# Mutating a minibinder against an Ascaridoidea PH domain-containing protein

Target, a PH domain-containing protein from Ascaridoidea: MLFAVMSMEGPLSKWTNVVHGWQYRWFVLSNEALCYYTSRDKMLKRQQRGCIRLRGAVIGIDAENTSLFTLTVDGKTFHMQGRDEKERDSWVRALEAVIHQCSGYYRPPAQSSAVNNLNAKIVEADKQLQNMISEVCRFTSPFQISTFLIVTYSLTNKESLSLD

Starting minibinder: MKATMLQTVTNSDGRSASAELDFEVDSADEFVEAGLLLLDSAQQSLDADPYPSANIDLEKKVITATAISEFEDDDGNERQLTLDIVITRD

Computed backbone of the complex, before any changes:
Amino acid sequence: MLFAVMSMEGPLSKWTNVVHGWQYRWFVLSNEALCYYTSRDKMLKRQQRGCIRLRGAVIGIDAENTSLFTLTVDGKTFHMQGRDEKERDSWVRALEAVIHQCSGYYRPPAQSSAVNNLNAKIVEADKQLQNMISEVCRFTSPFQISTFLIVTYSLTNKESLSLD
Amino acid sequence: MKATMLQTVTNSDGRSASAELDFEVDSADEFVEAGLLLLDSAQQSLDADPYPSANIDLEKKVITATAISEFEDDDGNERQLTLDIVITRD
């Protein structure tokens, strides 16, 4: 039995790093993934920039920044922002529908402690990378994104920075 | 089984930074799976273009990748960030 494809596409801002900041991408929602392109023209040329797997993904919403939402899957949180609350809600609604269909809701997440530890490690690795990008570029953005997106978290690992 | 990821970010102006992260896996298959997830997360955060290829050497127990991202600095100069990743296990 074929399920009707939940298709939605359009522009959203996606957070990347402190150097590139928020970047507009053309997003295309399919029945199992949210893929994105640098522009609609790149989408028409099938030049994909990235893709987010939706099975098991969790959507996050911020009560204060009503244009913002997140997708968390495989230890990675993706931050997106619509132009306003209506656009954000439209995307969230479409994404919830696709996630429910492709996740099956009865996935047994009985994961080993090693797998749970990996998700935490992915979060930590991303924090290290974001900090390193900031340090080698010496970027100070006057525009602040939500504090839960860019947290100046205290680093606890063997980070090093070469200034020369 | 113990594993380590070394990330090194280099700006084309000569500045660089490195960080290590330790993790554990239960098998060689899990090492590859975990390594590829870490690489995918890194390329997403770097906003790499093109998407990097991973080099997997099972005999040496090493996964490597190089990801590149371009940007314009505050002076208007075109710069490049290079992320080199080396993932090893015991």

All structures and binding outcomes here were predicted by computer, not measured.

## 1. Leu21Asp

Binder Leu21, on strand 2, packed against target Lys121, Glu124 and Ala125. The Leu21Asp mutant showed enhanced predicted binding and became the best design so far. Asp21 formed a salt bridge with target Lys121, which probably outweighed the lost packing and a lost backbone hydrogen bond from binder Glu20 to target Gln128.

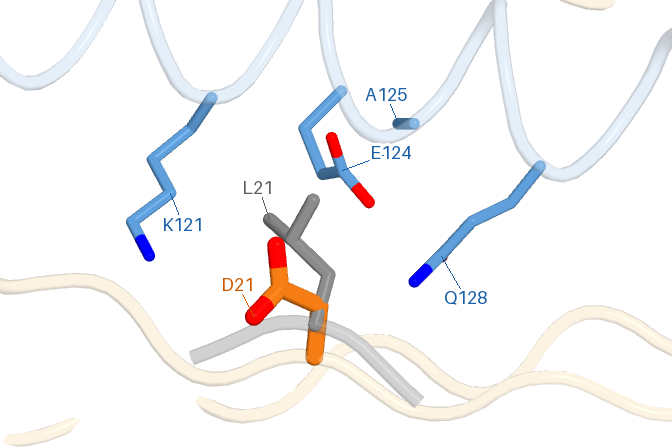
Leu21Asp near target Lys121, Glu124, Ala125 and Gln128, with the old side chain gray, the new one orange and target residues blue. Here and below, any dashes link polar atoms that lie close in one sampled model; the description keeps to bonds found in a majority of the models.

## 2. Ala17Tyr, Glu30Asn, Ser45Pro

Binder Ala17 lay against target Met132, Glu30 grazed target Ala114, and Ser45 hydrogen-bonded to target Asn17, Lys76 and Asp126. With these mutations, predicted binding weakened sharply, and the candidate was dropped. No reliable complex emerged. Proline was a plausible cause, since it removed a hydroxyl and could distort helix 1.

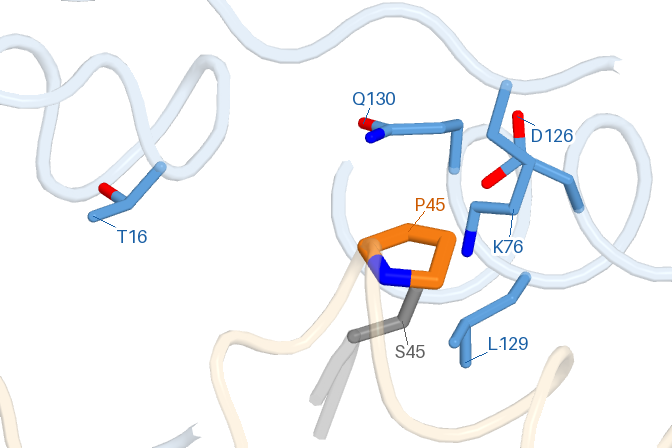
Ser45Pro near target Lys76 and Asp126.

## 3. Leu38Phe

Binder Leu38, in helix 1, touched target Ile122. The computed affinity with Leu38Phe roughly equalled that of the best design so far, which stayed. The ring also reached target Leu118, Lys121 and Ala125, but binder Gln7 lost contact with target Met132, perhaps cancelling the benefit.

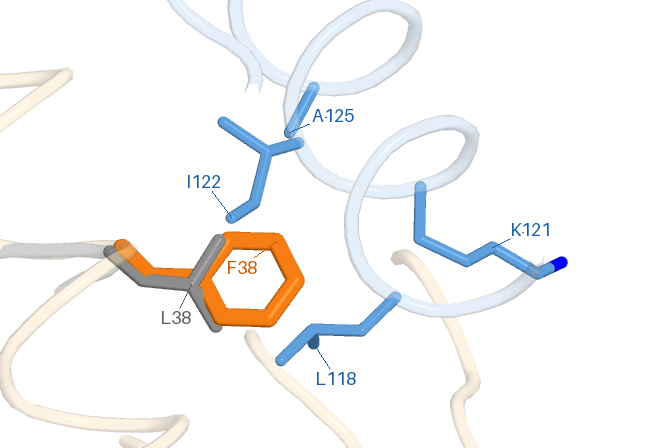
Leu38Phe near target Leu118, Lys121, Ile122 and Ala125.

## 4. Ala17Trp, Asp74Glu

Binder Ala17, on strand 2, touched target Met132, and the binder's loop residue Asp74 touched target Phe139. Adding these mutations was predicted to tighten binding, and both were kept. Trp17 spread across target Met132, Glu135 and Val136, while Glu74 only brushed target Thr140 and Ser141. The extra packing may have helped, but neither mutation was tested alone.

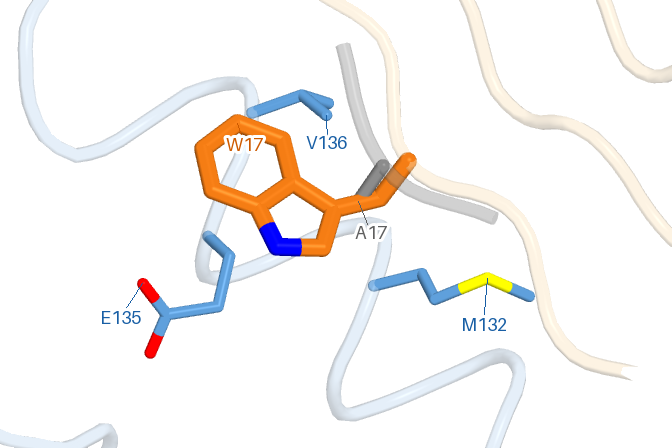
Ala17Trp near target Met132, Glu135 and Val136.

## 5. Asp47Leu, Ala48Gly, Asp49Thr

In this binder loop, Asp47 formed salt bridges with target Arg25 and Arg49. Binder Asp49 also paired with that Arg49, and Ala48 grazed it. The mutations amounted to a large predicted loss and were discarded. The binder could not be placed with confidence, probably because the arginines had lost their acidic partners.

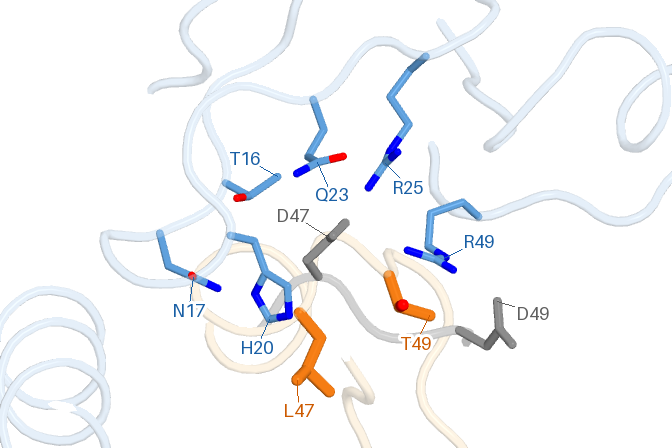
Asp47Leu and Asp49Thr, laid onto the earlier pose, near target Arg25 and Arg49.

## 6. Ser41Pro, Glu74Leu

The backbone of binder Ser41 hydrogen-bonded to target Lys76, and Glu74 skimmed target Thr140 and Ser141. This mutant showed greatly diminished predicted binding and was set aside. Its pose was uncertain. Proline lacks a backbone amide hydrogen and may have disrupted helix 1, although Leu74 could have contributed.

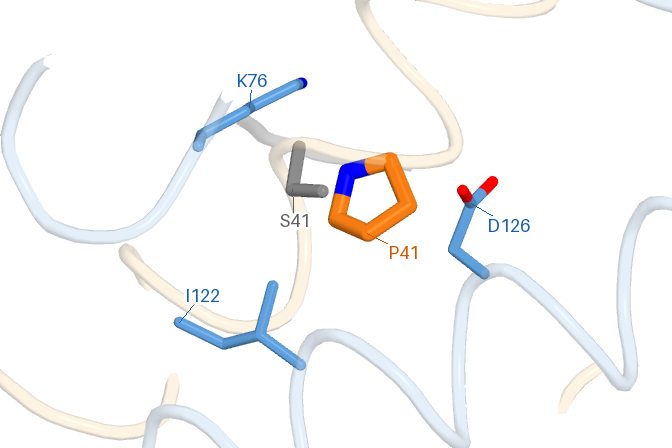
Ser41Pro near target Lys76, Ile122 and Asp126.

## 7. Asp13Ser, Arg15Thr

Binder Asp13 lightly touched target Val136 and Thr140, while Arg15 lay against that valine and hydrogen-bonded to its backbone. With these mutations, modelled binding weakened, and neither was kept. Ser13 made no lasting contact and Thr15 hardly reached the target. Threonine was probably too short to replace arginine, and a new hydrogen bond from binder Ser69 to target His20 did not compensate.

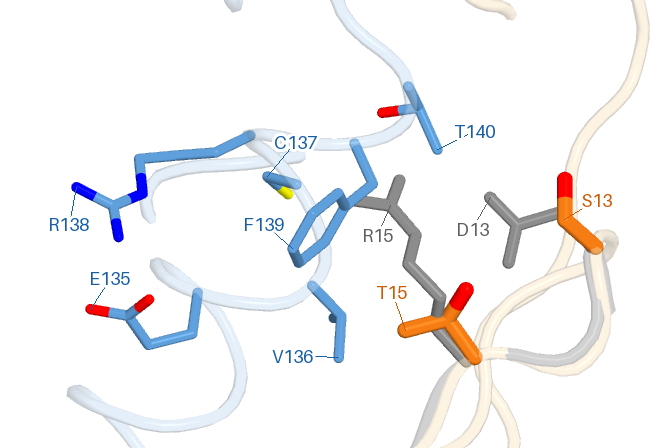
Arg15Thr and Asp13Ser near target Val136, Arg138 and Thr140.

## 8. Ser41Arg, Gln44Phe, Ser45Glu

Along binder helix 1, Ser41 hydrogen-bonded to target Lys76, Gln44 to target Tyr36 and Cys51, and Ser45 to target Asn17, Lys76 and Asp126. This candidate's predicted affinity trailed far behind the best design so far, which stayed. The pose shifted. Arg41 gained a salt bridge with target Asp126, but Glu45 brought a like charge close to that aspartate, and Phe44 lost the glutamine's hydrogen bonds. Repulsion and lost polar contacts may both have hurt.

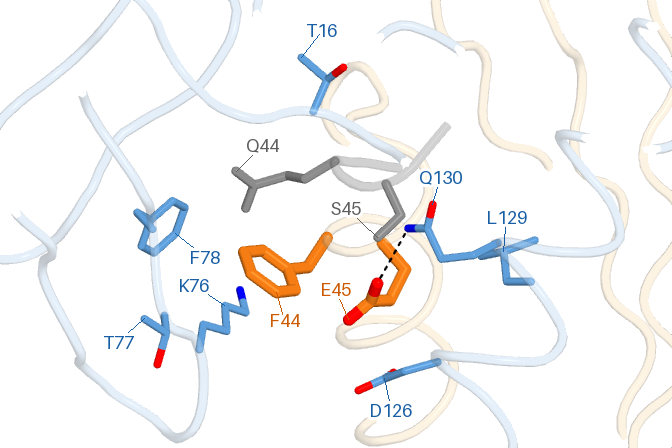
Ser45Glu and Gln44Phe near target Lys76, Phe78 and Asp126.

## 9. Asp13Leu, Trp17Phe, Asp47Gly

Binder Asp13 grazed target Val136 and Thr140, Trp17 covered target Met132, Glu135 and Val136, and Asp47 paired with target Arg25 and Arg49. Adding these mutations was expected to make binding much weaker, so they were dropped. No dependable pose was found. As in candidate 5, losing the Asp47 charge was a likely cause.

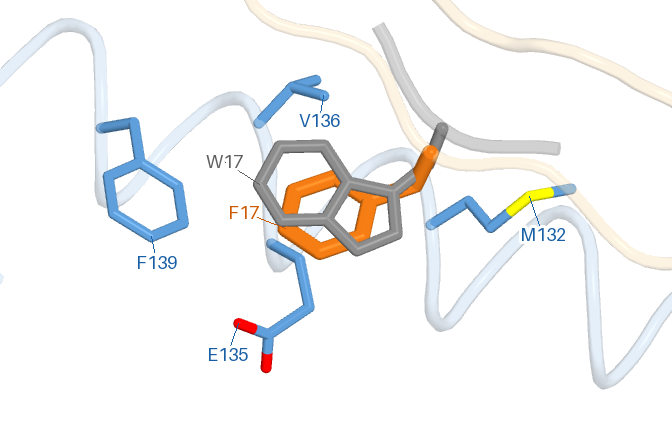
Trp17Phe near target Met132, Glu135, Val136 and Phe139.

## 10. Glu30Ala, Leu83Ile

Binder Glu30 brushed target Ser112, and Leu83, on strand 5, rested on target Leu129. The pair came out as a large predicted loss and was discarded. Neither new residue held a target contact, and binder Asn11 and Arg15 lost their hydrogen bonds to target Val136. Isoleucine branches nearer the backbone and may have fitted poorly, though its effect was not isolated.

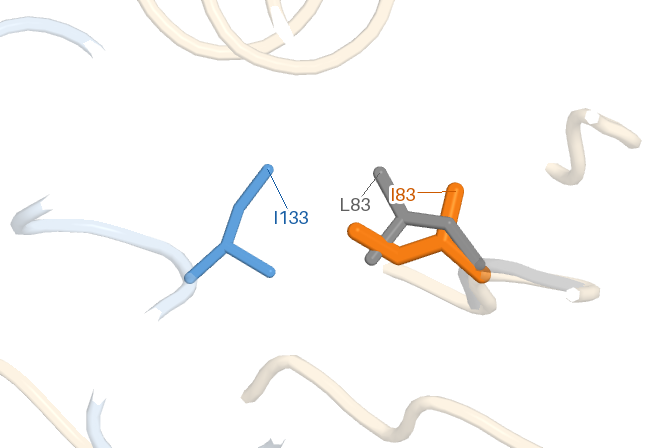
Leu83Ile near target Ile133, with the old binder laid onto the new pose.

## 11. Asp13Leu, Trp17Leu, Gln44Leu

Binder Asp13 skimmed target Val136 and Thr140, Trp17 covered target Met132, Glu135 and Val136, and Gln44 touched target Phe78 while hydrogen-bonding to target Tyr36 and Cys51. This mutant showed strongly diminished computed binding and was not kept. The pose moved. Leu13 packed against target Thr140 and Leu17 retained the tryptophan's partners, but Leu44 kept only target Phe78. The missing hydrogen bonds at position 44 probably mattered.

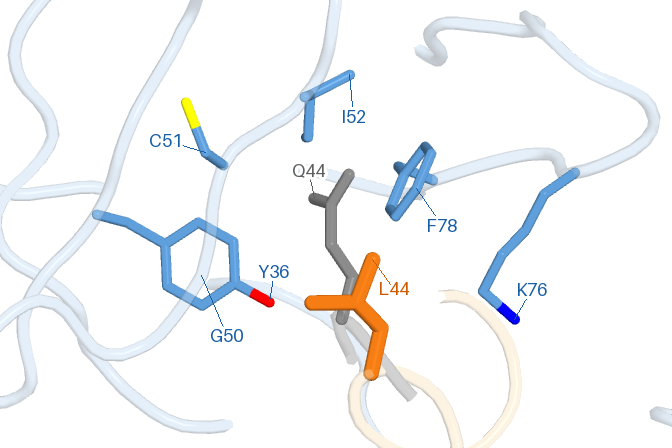
Gln44Leu near target Tyr36, Cys51 and Phe78.

## 12. Asn55Asp

Binder Asn55, on strand 3, had no stable contact with the target. With Asn55Asp, predicted binding weakened, and asparagine was retained. Asp55 also stayed clear of the target, so the contacts did not explain the result.

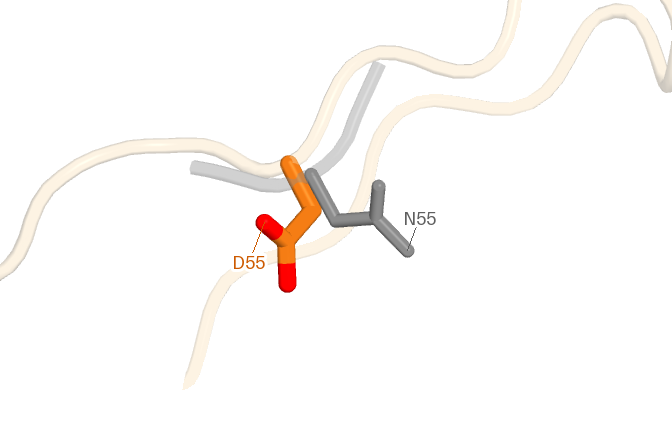
Asn55Asp, with the old binder laid onto the new pose and no target residue close enough to draw.

## 13. Gln7Met, Trp17Ala, Leu38Phe

Binder Gln7, on strand 1, hydrogen-bonded to the backbone of target Ala125 and touched target Met132. Binder Trp17 covered target Met132, Glu135 and Val136, and Leu38 touched target Ile122. This candidate's predicted affinity exceeded that of the best design so far, which it replaced.

Met7 packed against target Ala125, Leu129 and Met132, Ala17 kept only the methionine, and Phe38 regained its contacts from candidate 3. A flexible, nonpolar side chain at position 7 plausibly suited this hydrophobic helix face, although no mutation could be credited alone. Tryptophan at position 17 was apparently dispensable.

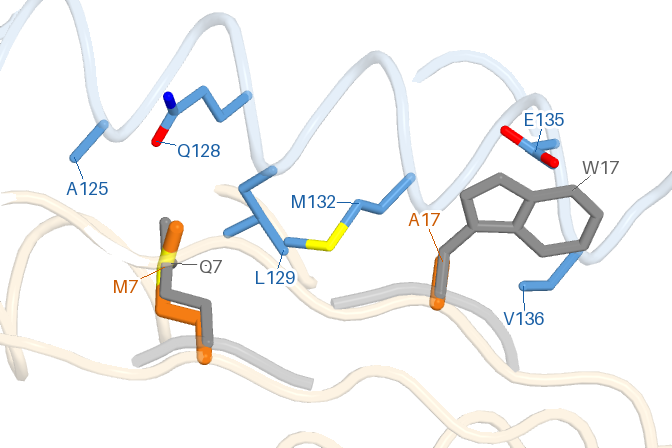
Gln7Met and Trp17Ala near target Ala125, Leu129, Met132 and Val136.

## 14. Asp47Asn

Binder Asp47 touched target Thr16 and His20 and formed salt bridges with target Arg25 and Arg49. Adding Asp47Asn was predicted to make binding far weaker, and it was dropped. Asn47 kept the packing and hydrogen-bonded to both arginines, but the salt bridges and a hydrogen bond to target His20 were gone. Because the side chains are so similar in shape, this pointed to the negative charge itself.

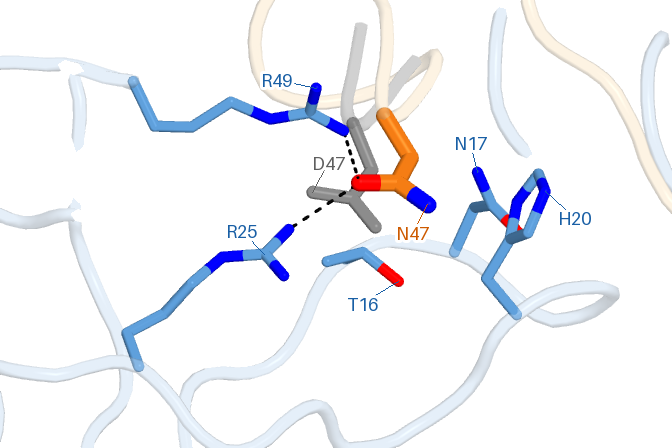
Asp47Asn near target Thr16, His20, Arg25 and Arg49.

## 15. Glu20Gly

Binder Glu20, on strand 2, no longer made a consistent target contact. Glu20Gly made little predicted difference and was not carried forward. Gly20 just grazed target Gln128, and the glutamate side chain had probably contributed little.

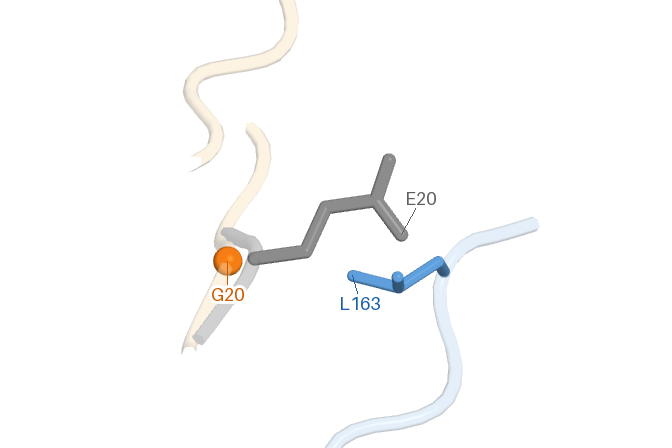
Glu20Gly near target Leu163, with the old binder laid onto the new pose.

## 16. Asp40Asn, Gln44Glu, Asp49Val

Binder Asp40 brushed target Cys51, Gln44 hydrogen-bonded to target Tyr36 and Cys51, and Asp49 paired with target Arg49. This mutant showed diminished predicted binding and was discarded. Asn40 lost contact, and Val49 gave up the salt bridge. Glu44 kept the bond to target Tyr36 and gained a salt bridge with target Lys14, but lost the bond to the target Cys51 backbone. The losses apparently outweighed the new charge pair.

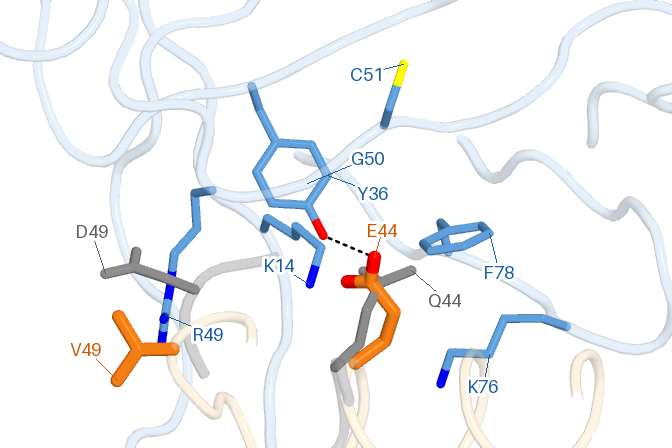
Gln44Glu and Asp49Val near target Lys14, Tyr36, Arg49 and Cys51.

## The best design

Candidate 13 was the overall best, with a confidently modelled interface and far better predicted binding than the start. It carried Gln7Met, Leu21Asp, Leu38Phe and Asp74Glu, with position 17 back at alanine.

Final sequence: MKATMLMTVTNSDGRSASAEDDFEVDSADEFVEAGLLFLDSAQQSLDADPYPSANIDLEKKVITATAISEFEDEDGNERQLTLDIVITRD

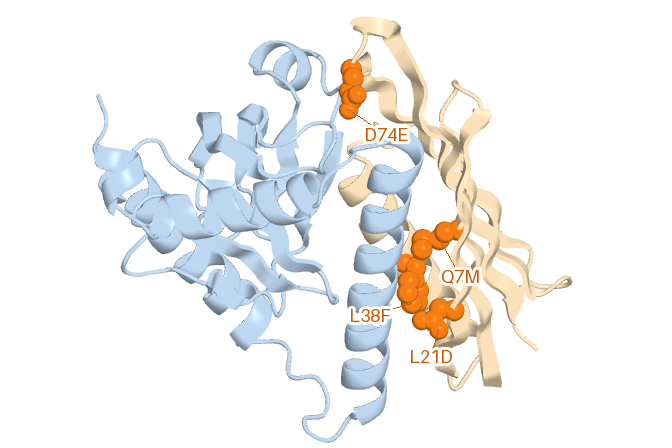
The final complex, with the target pale blue, the binder pale orange and side chains that differ from the start as orange spheres.

## What the predictions favored

The clearest preferences were for aspartate at binder position 47, facing target Arg25 and Arg49, and aspartate over leucine at 21, facing target Lys121. Mixed mutants also supported binder Asp49 beside target Arg49, a hydrogen-bonding Gln44, a small polar Ser45 and the long reach of Arg15.

Along the target helix from Leu118 to Cys137, the favored design used nonpolar side chains: binder Met7, Val9, Phe38, Leu46, Phe71, Leu81 and Leu83. Alanine sufficed at position 17, and extra bulk at 38 gave no gain alone.

The predictions argued most directly against neutralizing binder Asp47, and also against Asn55Asp. With less certainty, they disfavored proline in helix 1, hydrophobic residues at 44, isoleucine at 83 and an acid at 45, beside target Asp126.